Interviewer: The target is a NifU family protein from the Terrabacteria group.

Target sequence: MKEKIIEVLDKMRPYMNSHGGDLEFIDYQDKVVYIKLSGVCGTCPHQNETLQNGLLRALQAEIPEVENLINVEL

Starting minibinder: SIREALVNEPEVLKIVKQHSGEKQKTLRKMVRLMVRALIRWPDLIPHQAMFVVPARYGDFVQNNPDAERVIMEMFRILKKKYLELNN

Here is the predicted structure of the unmutated complex.
């Protein structure tokens, strides 16, 4: 399951990179995907909420059992 | 059905038909994906569609510099049509 999630996230990374951002897979527990956003995408809170919902929908479109996505801030 | 009305929207098909060969075929598949996503999540906005599409068609997006603009334009048209059909 984690491998498929990582594969899906990796397909979205080039688009994020083109806009100055990046994402990192952290963990998957209880149908929740944990990621870390960095770059321009990681520094704007209201953009992050819209971004995180878009990422969640992309994951759910490919992996319907995923229930949530959370950005782990460091 | 709403799905068929959206996939057959003339303004979207006009954009698709500006392209040829495998690019046109891929754009048609992208339209079907965007329609499915829009019906399932009506609150999606164009910037969010730019995550749903690359999750499956990332190689196409990476290899075609205009892909982002075309996808967002098509999604805006589809969302406008969806809202009209639901009024």
């Amino acid at each position: 399951m984690k491998e498929k999630i990582i594969e899906v996230l990796d397909k979205m990374r080039p688009y994020m990179n083109s806009h100055g951002g990046d994402l990192e897979f952290i963990d998957y527990q209880d149908k929740v995907v944990y990621i870390k956003l960095s770059g321009v995408c990681g520094t704007c809170p209201h953009q992050n909420e819209t971004l995180q919902n878009g990422l969640l929908r992309a994951l759910q479109a490919e992996i319907p059992e995923v229930e949530n996505l959370i950005n782990v801030e460091l | 059905s709403i799905r068929e009305a959206l996939v057959n929207e003339p303004e979207v098909l006009k954009i698709v038909k500006q392209h040829s060969g495998e690019k046109q075929k891929t754009l048609r598949k992208m339209v079907r994906l965007m329609v499915r996503a829009l019906i399932r999540w009506p609150d999606l906005i164009p910037h969010q569609a730019m995550f749903v599409v690359p999750a499956r068609y990332g190689d196409f997006v990476q290899n075609n510099p205009d892909a982002e603009r075309v996808i967002m334009e098509m999604f805006r048209i589809l969302k406008k049509k969806y809202l009209e059909l639901n009024n």

Designer: Every structure and binding outcome here comes from computation, not measurement.

Interviewer: The first trial gives the binder isoleucine in place of Met50, tyrosine in place of Gln62 and isoleucine in place of Glu68. Met50 and Glu68 touch target Tyr15, Gln62 meets target Pro14, and Glu68 hydrogen-bonds to target His19. Before I order this, does it hurt binding?

Designer: Yes, predicted binding suffers badly. No reliable bound arrangement emerges, and the blame cannot be assigned to one replacement.

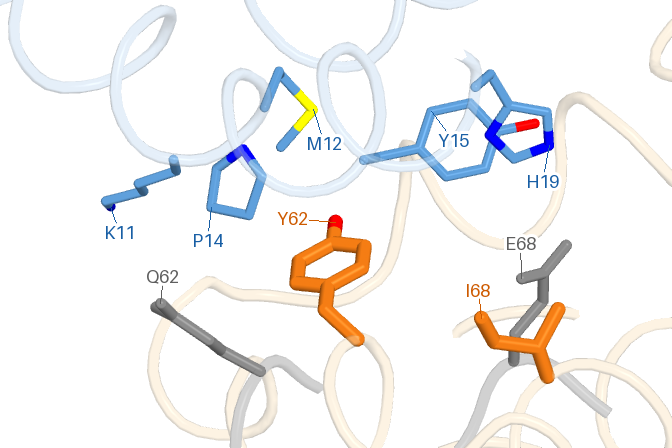
Tyrosine in place of Gln62 and isoleucine in place of Glu68, old side chains gray and new orange, with target Pro14, Tyr15 and His19 in blue. Here and below, any dashes link polar atoms that lie close in one sampled model; the text goes by what most predictions agree on, which may be fewer bonds.

Interviewer: Next come methionine in place of Leu44, leucine in place of Ile45 and histidine in place of Ala55. The originals respectively touch target Arg57, graze target Thr50 and meet target Met12. Is affinity gained or lost?

Designer: Much predicted affinity is lost, and the binder's placement becomes uncertain. Histidine may crowd the interface, but its effect is not isolated.

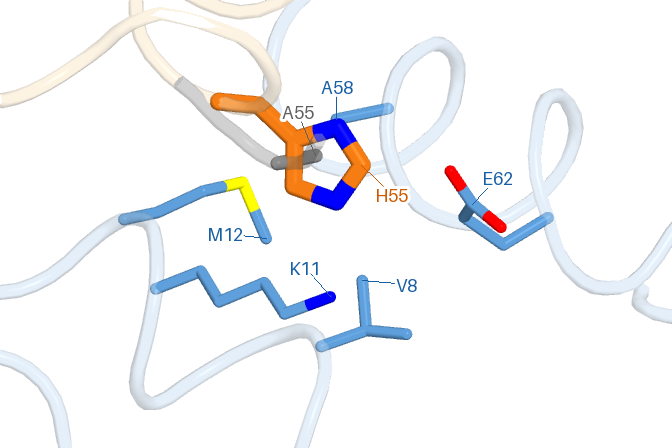
Histidine in place of Ala55, with target Val8, Met12 and Ala58.

Interviewer: Take glutamate in place of Gln48 and proline in place of Gly58. Gln48 lies against target Thr50 and Gly54, hydrogen-bonding to the former's backbone, while Gly58 brushes target Lys11. Is binding preserved, improved or reduced?

Designer: Improved, in the prediction, so this becomes the baseline. Glu48 keeps both neighbors but now touches and hydrogen-bonds to target Asn53, and Pro58 rests on target Lys11. Binder Arg40 gains a hydrogen bond to the backbone of target Gln60, while binder Pro54 and Val61 reach target Tyr15. Either replacement could be helping to seat the binder.

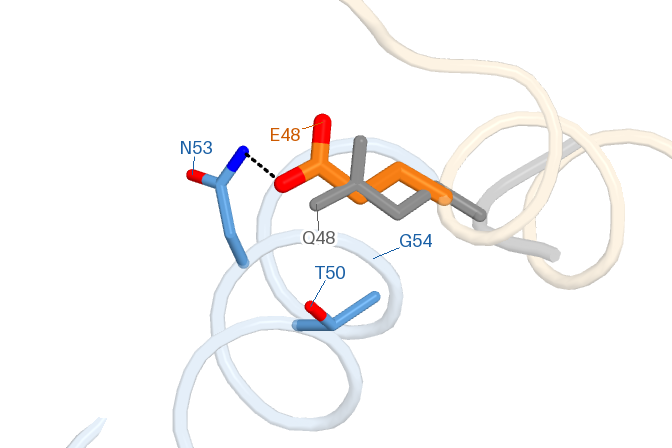
Glutamate in place of Gln48, with target Thr50, Asn53 and Gly54.

Interviewer: Now asparagine in place of Ile45, and alanine in place of both Glu48 and Glu68. Ile45 grazes target Thr50, Glu48 hydrogen-bonds to target Asn53, and Glu68 to target Tyr15 and His19. Does it bind more or less avidly?

Designer: Far less avidly, the prediction suggests, with no convincing complex. Alanine cannot supply those side-chain hydrogen bonds, which may contribute.

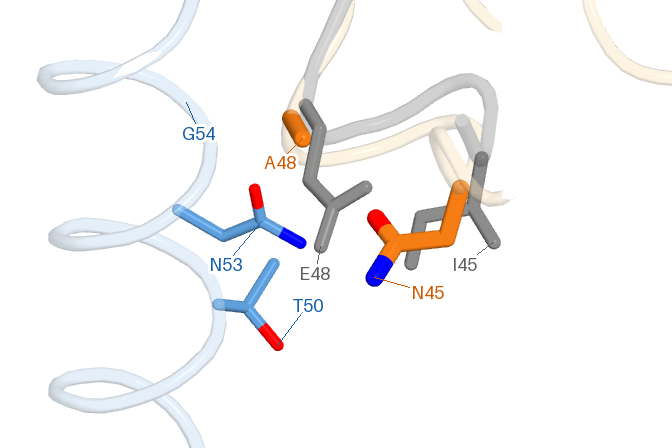
Alanine in place of Glu48 and asparagine in place of Ile45, with target Thr50, Asn53 and Gly54.

Interviewer: Binder Arg40 bonds to the backbone of target Gln60, and loop residue Leu44 leans on target Arg57. Would glutamate in place of Arg40 and valine in place of Leu44 be a step backward?

Designer: Yes, modelled binding worsens. Glu40 makes no lasting contact, and Val44 only skims target Arg57. Losing a hydrogen-bond donor and shortening a nonpolar side chain could both matter.

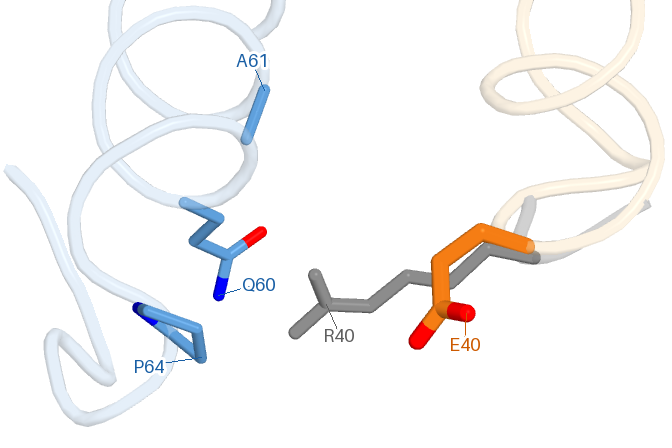
Glutamate in place of Arg40, with target Gln60, Ala61 and Pro64.

Interviewer: Phe51, in the binder's fourth helix, sits against target Tyr15, Leu51, Gly54 and Leu55. Before I order isoleucine in place of Phe51, does it hurt binding?

Designer: No, it is predicted to be essentially neutral, and the baseline keeps phenylalanine. Isoleucine loses target Tyr15 but retains the other partners, suggesting that hydrophobic bulk matters more here than an aromatic ring.

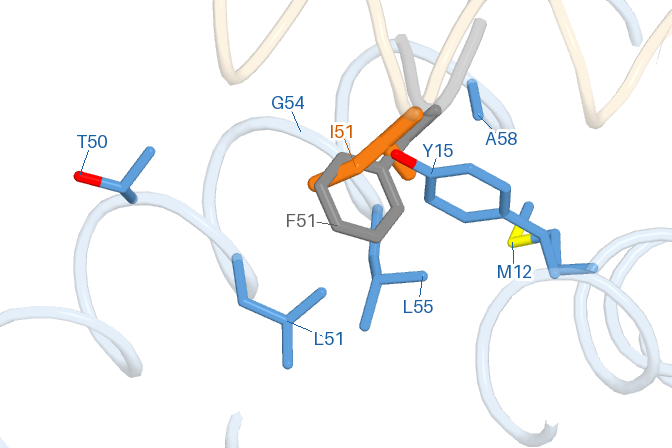
Isoleucine in place of Phe51, with target Tyr15, Leu51, Gly54 and Leu55.

Interviewer: Binder Ile45 brushes target Thr50, and Glu48 bonds to target Asn53. With threonine in place of Ile45 and asparagine in place of Glu48, is binding preserved, improved or reduced?

Designer: Reduced, as computed, with no dependable placement. Asparagine may lack the necessary reach, though threonine could also contribute.

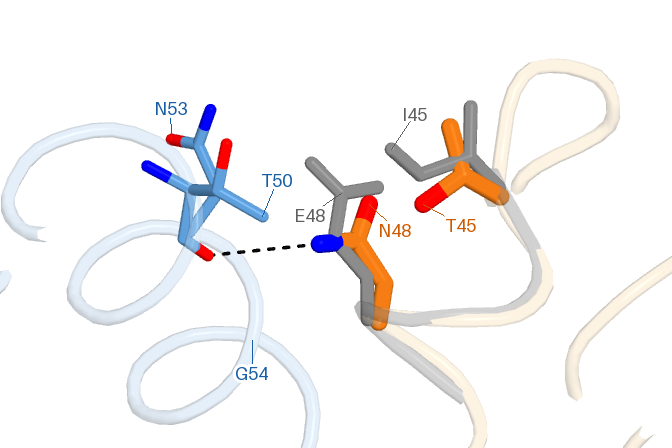
Asparagine in place of Glu48 and threonine in place of Ile45, with target Thr50, Asn53 and Gly54.

Interviewer: Consider lysine in place of Arg40, leucine in place of Ala55 and arginine in place of Glu68. On the target, the first original contacts Gln60, the second Met12, and the third Tyr15 and His19. Is binding more or less avid?

Designer: Less avid, by prediction. Lys40 merely grazes target Gln60 and Pro64, Leu55 touches target Lys11 and Met12, and Arg68 meets target Tyr15 without either hydrogen bond. Binder Met50, Pro54 and Val61 lose that tyrosine, so the losses may outweigh leucine's added contact.

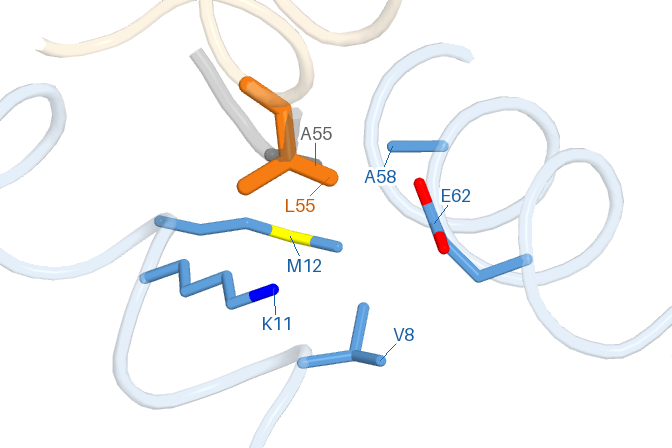
Leucine in place of Ala55, with target Lys11 and Met12.

Interviewer: Binder Phe51 covers target Tyr15, Leu51, Gly54 and Leu55. Would aspartate in place of Phe51 be a step backward?

Designer: Yes, predicted binding worsens sharply, leaving no trustworthy complex. Burying a charge against this largely nonpolar patch is probably costly, whereas isoleucine matches its chemistry.

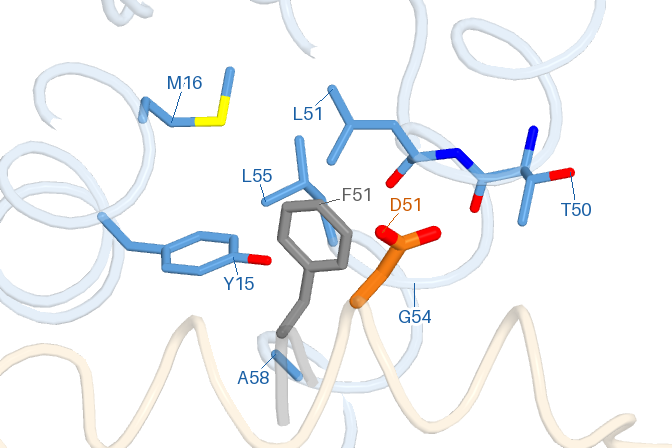
Aspartate in place of Phe51, with target Tyr15, Leu51 and Leu55.

Interviewer: Binder Glu48 spans target Thr50, Asn53 and Gly54. Before I order threonine in place of Glu48, does it hurt binding?

Designer: Yes, computed binding suffers greatly, and the docking is uncertain. Glutamine and glutamate both fit here, so length may matter. Threonine is shorter, and its branching suits a helix less well.

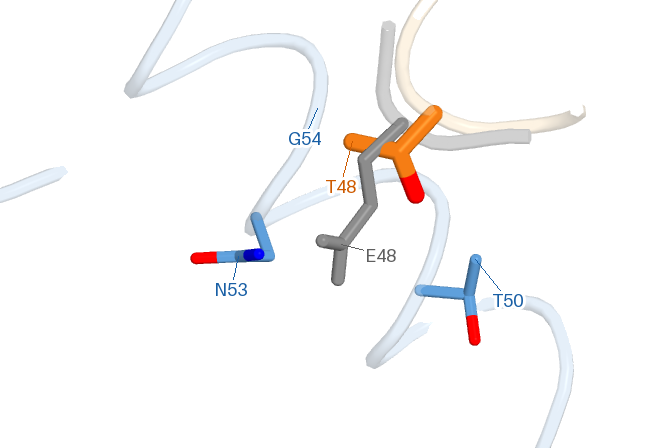
Threonine in place of Glu48, with target Thr50, Asn53 and Gly54.

Interviewer: Pro54, in the binder's fourth helix, touches target Tyr15. Does asparagine in place of Pro54 gain or lose affinity?

Designer: It gains a great deal of predicted affinity and becomes the baseline. Asn54 still touches that tyrosine, while binder Val61 loses it and Arg40 loses its hydrogen bond, so contacts do not explain the gain. Removing proline may relieve strain in the helix.

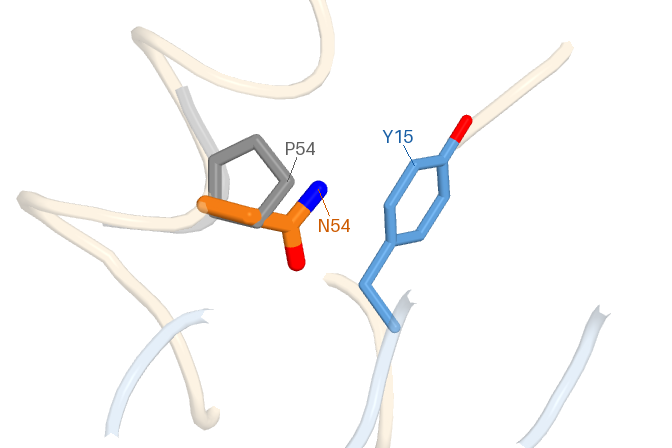
Asparagine in place of Pro54, with target Tyr15.

Interviewer: This trial has alanine in place of Pro46, valine in place of Asn54 and lysine in place of Met72. Only Asn54 has a steady partner, target Tyr15. Is binding preserved, improved or reduced?

Designer: Improved, as modelled, and all three enter the baseline. Val54 touches target Met12 and Tyr15, Lys72 grazes that tyrosine, and Ala46 has no steady partner. Binder Gln62 loosens from target Pro14. Valine may suit its nonpolar neighbors and alanine the helix, but their effects are not separated.

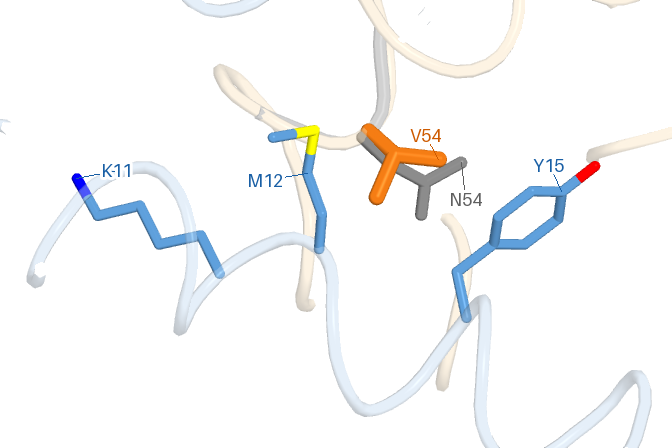
Valine in place of Asn54, with target Lys11, Met12 and Tyr15.

Interviewer: Try valine in place of Phe51, methionine in place of Pro58 and valine in place of Gln62. Phe51 covers the nonpolar patch, including target Met12, Pro58 meets target Lys11, and Gln62 skims target Pro14. Does it bind more or less avidly?

Designer: Far less avidly, it seems from the prediction, with no settled arrangement. Valine may underfill the patch, though the other replacements could be responsible.

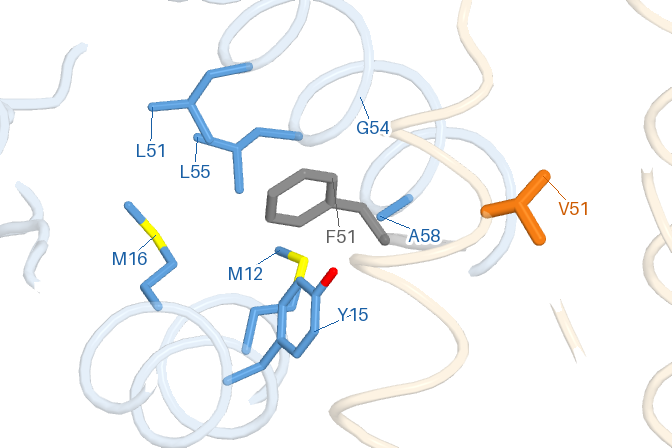
Valine in place of Phe51, overlaid on the earlier design's pose, with target Met12, Tyr15, Leu51 and Leu55.

Interviewer: Binder Trp41, in a loop, lies across target Arg57, Gln60 and Ala61, and Ala55 meets target Met12. Would arginine in place of Trp41 and isoleucine in place of Ala55 be a step backward?

Designer: Yes, expected binding worsens greatly, without a credible complex. The new arginine might repel target Arg57, or isoleucine might be too bulky.

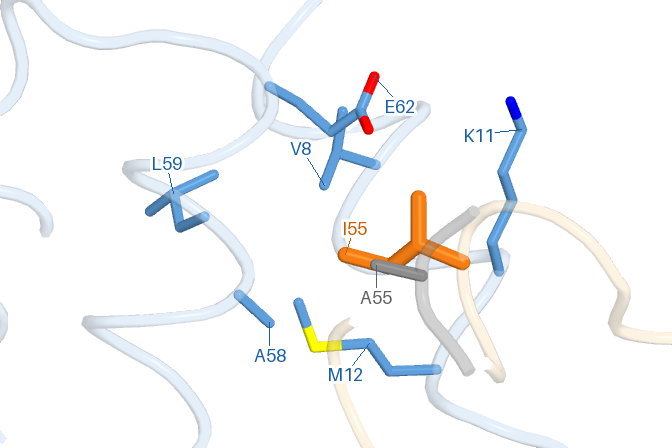
Isoleucine in place of Ala55, with target Val8, Met12 and Ala58.

Interviewer: Glu68, in the binder's sixth helix, hydrogen-bonds to target Tyr15 and His19. Before I order tyrosine in place of Glu68, does it hurt binding?

Designer: Yes, predicted binding suffers severely. The ring touches target Tyr15, but both bonds disappear, and binder Val54 loses target Met12. Packing apparently cannot replace glutamate's polar interactions.

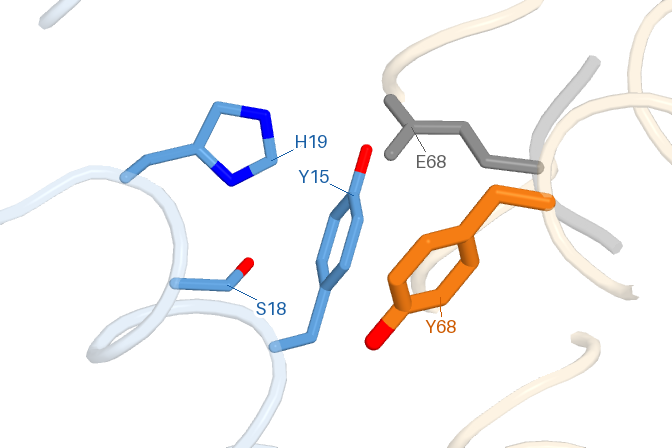
Tyrosine in place of Glu68, with target Tyr15, Ser18 and His19.

Interviewer: Next are arginine in place of His47, aspartate in place of Met50 and tyrosine in place of Arg56. His47 brushes target Thr50, Met50 touches target Tyr15, and Arg56 forms a salt bridge with target Glu62. Is affinity gained or lost?

Designer: Computed affinity falls steeply, and no clear binding geometry remains. Giving up the charge pair or methionine's nonpolar contact could be the cause.

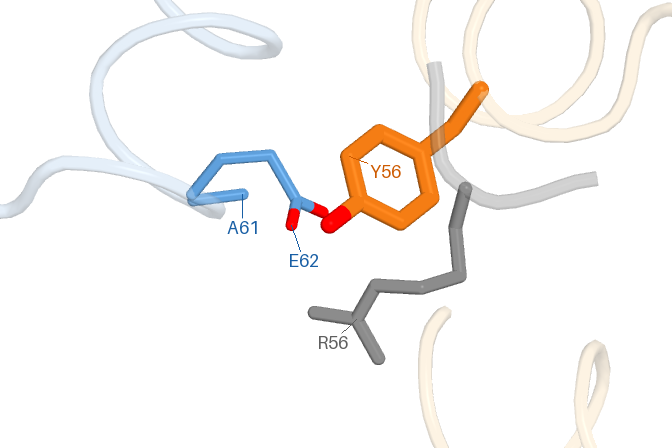
Tyrosine in place of Arg56, overlaid on the earlier design's pose, with target Ala61 and Glu62.

Interviewer: With leucine in place of Glu68, the hydrogen-bond partner of target Tyr15 and His19, is binding preserved, improved or reduced?

Designer: Greatly reduced, in the prediction. Leucine touches that tyrosine but makes neither bond. Binder Glu48 also loses target Thr50, and binder Met50 loses target Tyr15, suggesting that the bonds help position the wider interface.

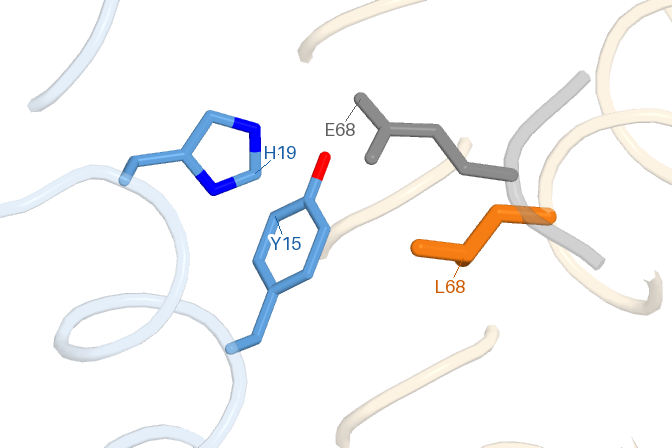
Leucine in place of Glu68, with target Tyr15 and His19.

Interviewer: Which design comes out best overall?

Designer: The baseline carrying Ala46, Glu48, Val54, Pro58 and Lys72. Its interface is confidently modelled, and its predicted binding is far better than the starting design's.

Its sequence: SIREALVNEPEVLKIVKQHSGEKQKTLRKMVRLMVRALIRWPDLIAHEAMFVVVARYPDFVQNNPDAERVIKEMFRILKKKYLELNN

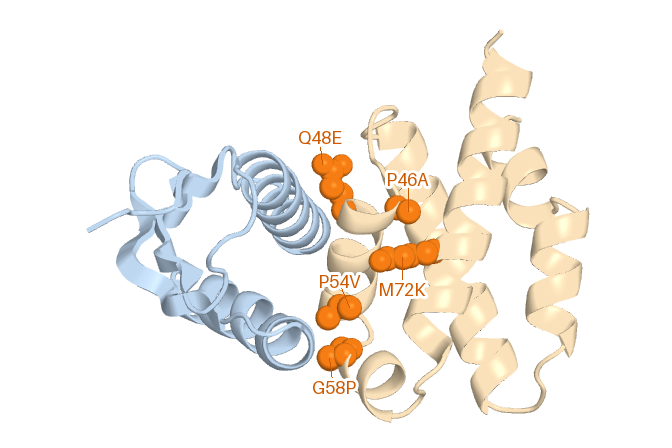
The whole final complex, target pale blue and binder pale orange, with side chains that differ from the start as orange spheres.

Interviewer: What does this target want from a binder?

Designer: The predictions favor a hydrophobic center with polar anchors around it. Binder position 51 takes phenylalanine or isoleucine against target Leu51, Gly54 and Leu55, while binder Met50, Val54 and a small Ala55 cover target Met12 and Tyr15. Glutamate is favored at binder position 68, to bond with target Tyr15 and His19, and a long polar side chain at 48, near target Asn53.

The best design also keeps binder Trp41 and Leu44 against target Arg57, binder Pro58 against target Lys11, and binder Arg56 paired with target Glu62, although these are only changed in combination. In the binder, the clearest things to avoid are aspartate at 51, threonine at 48, leucine or tyrosine at 68, and proline at 54.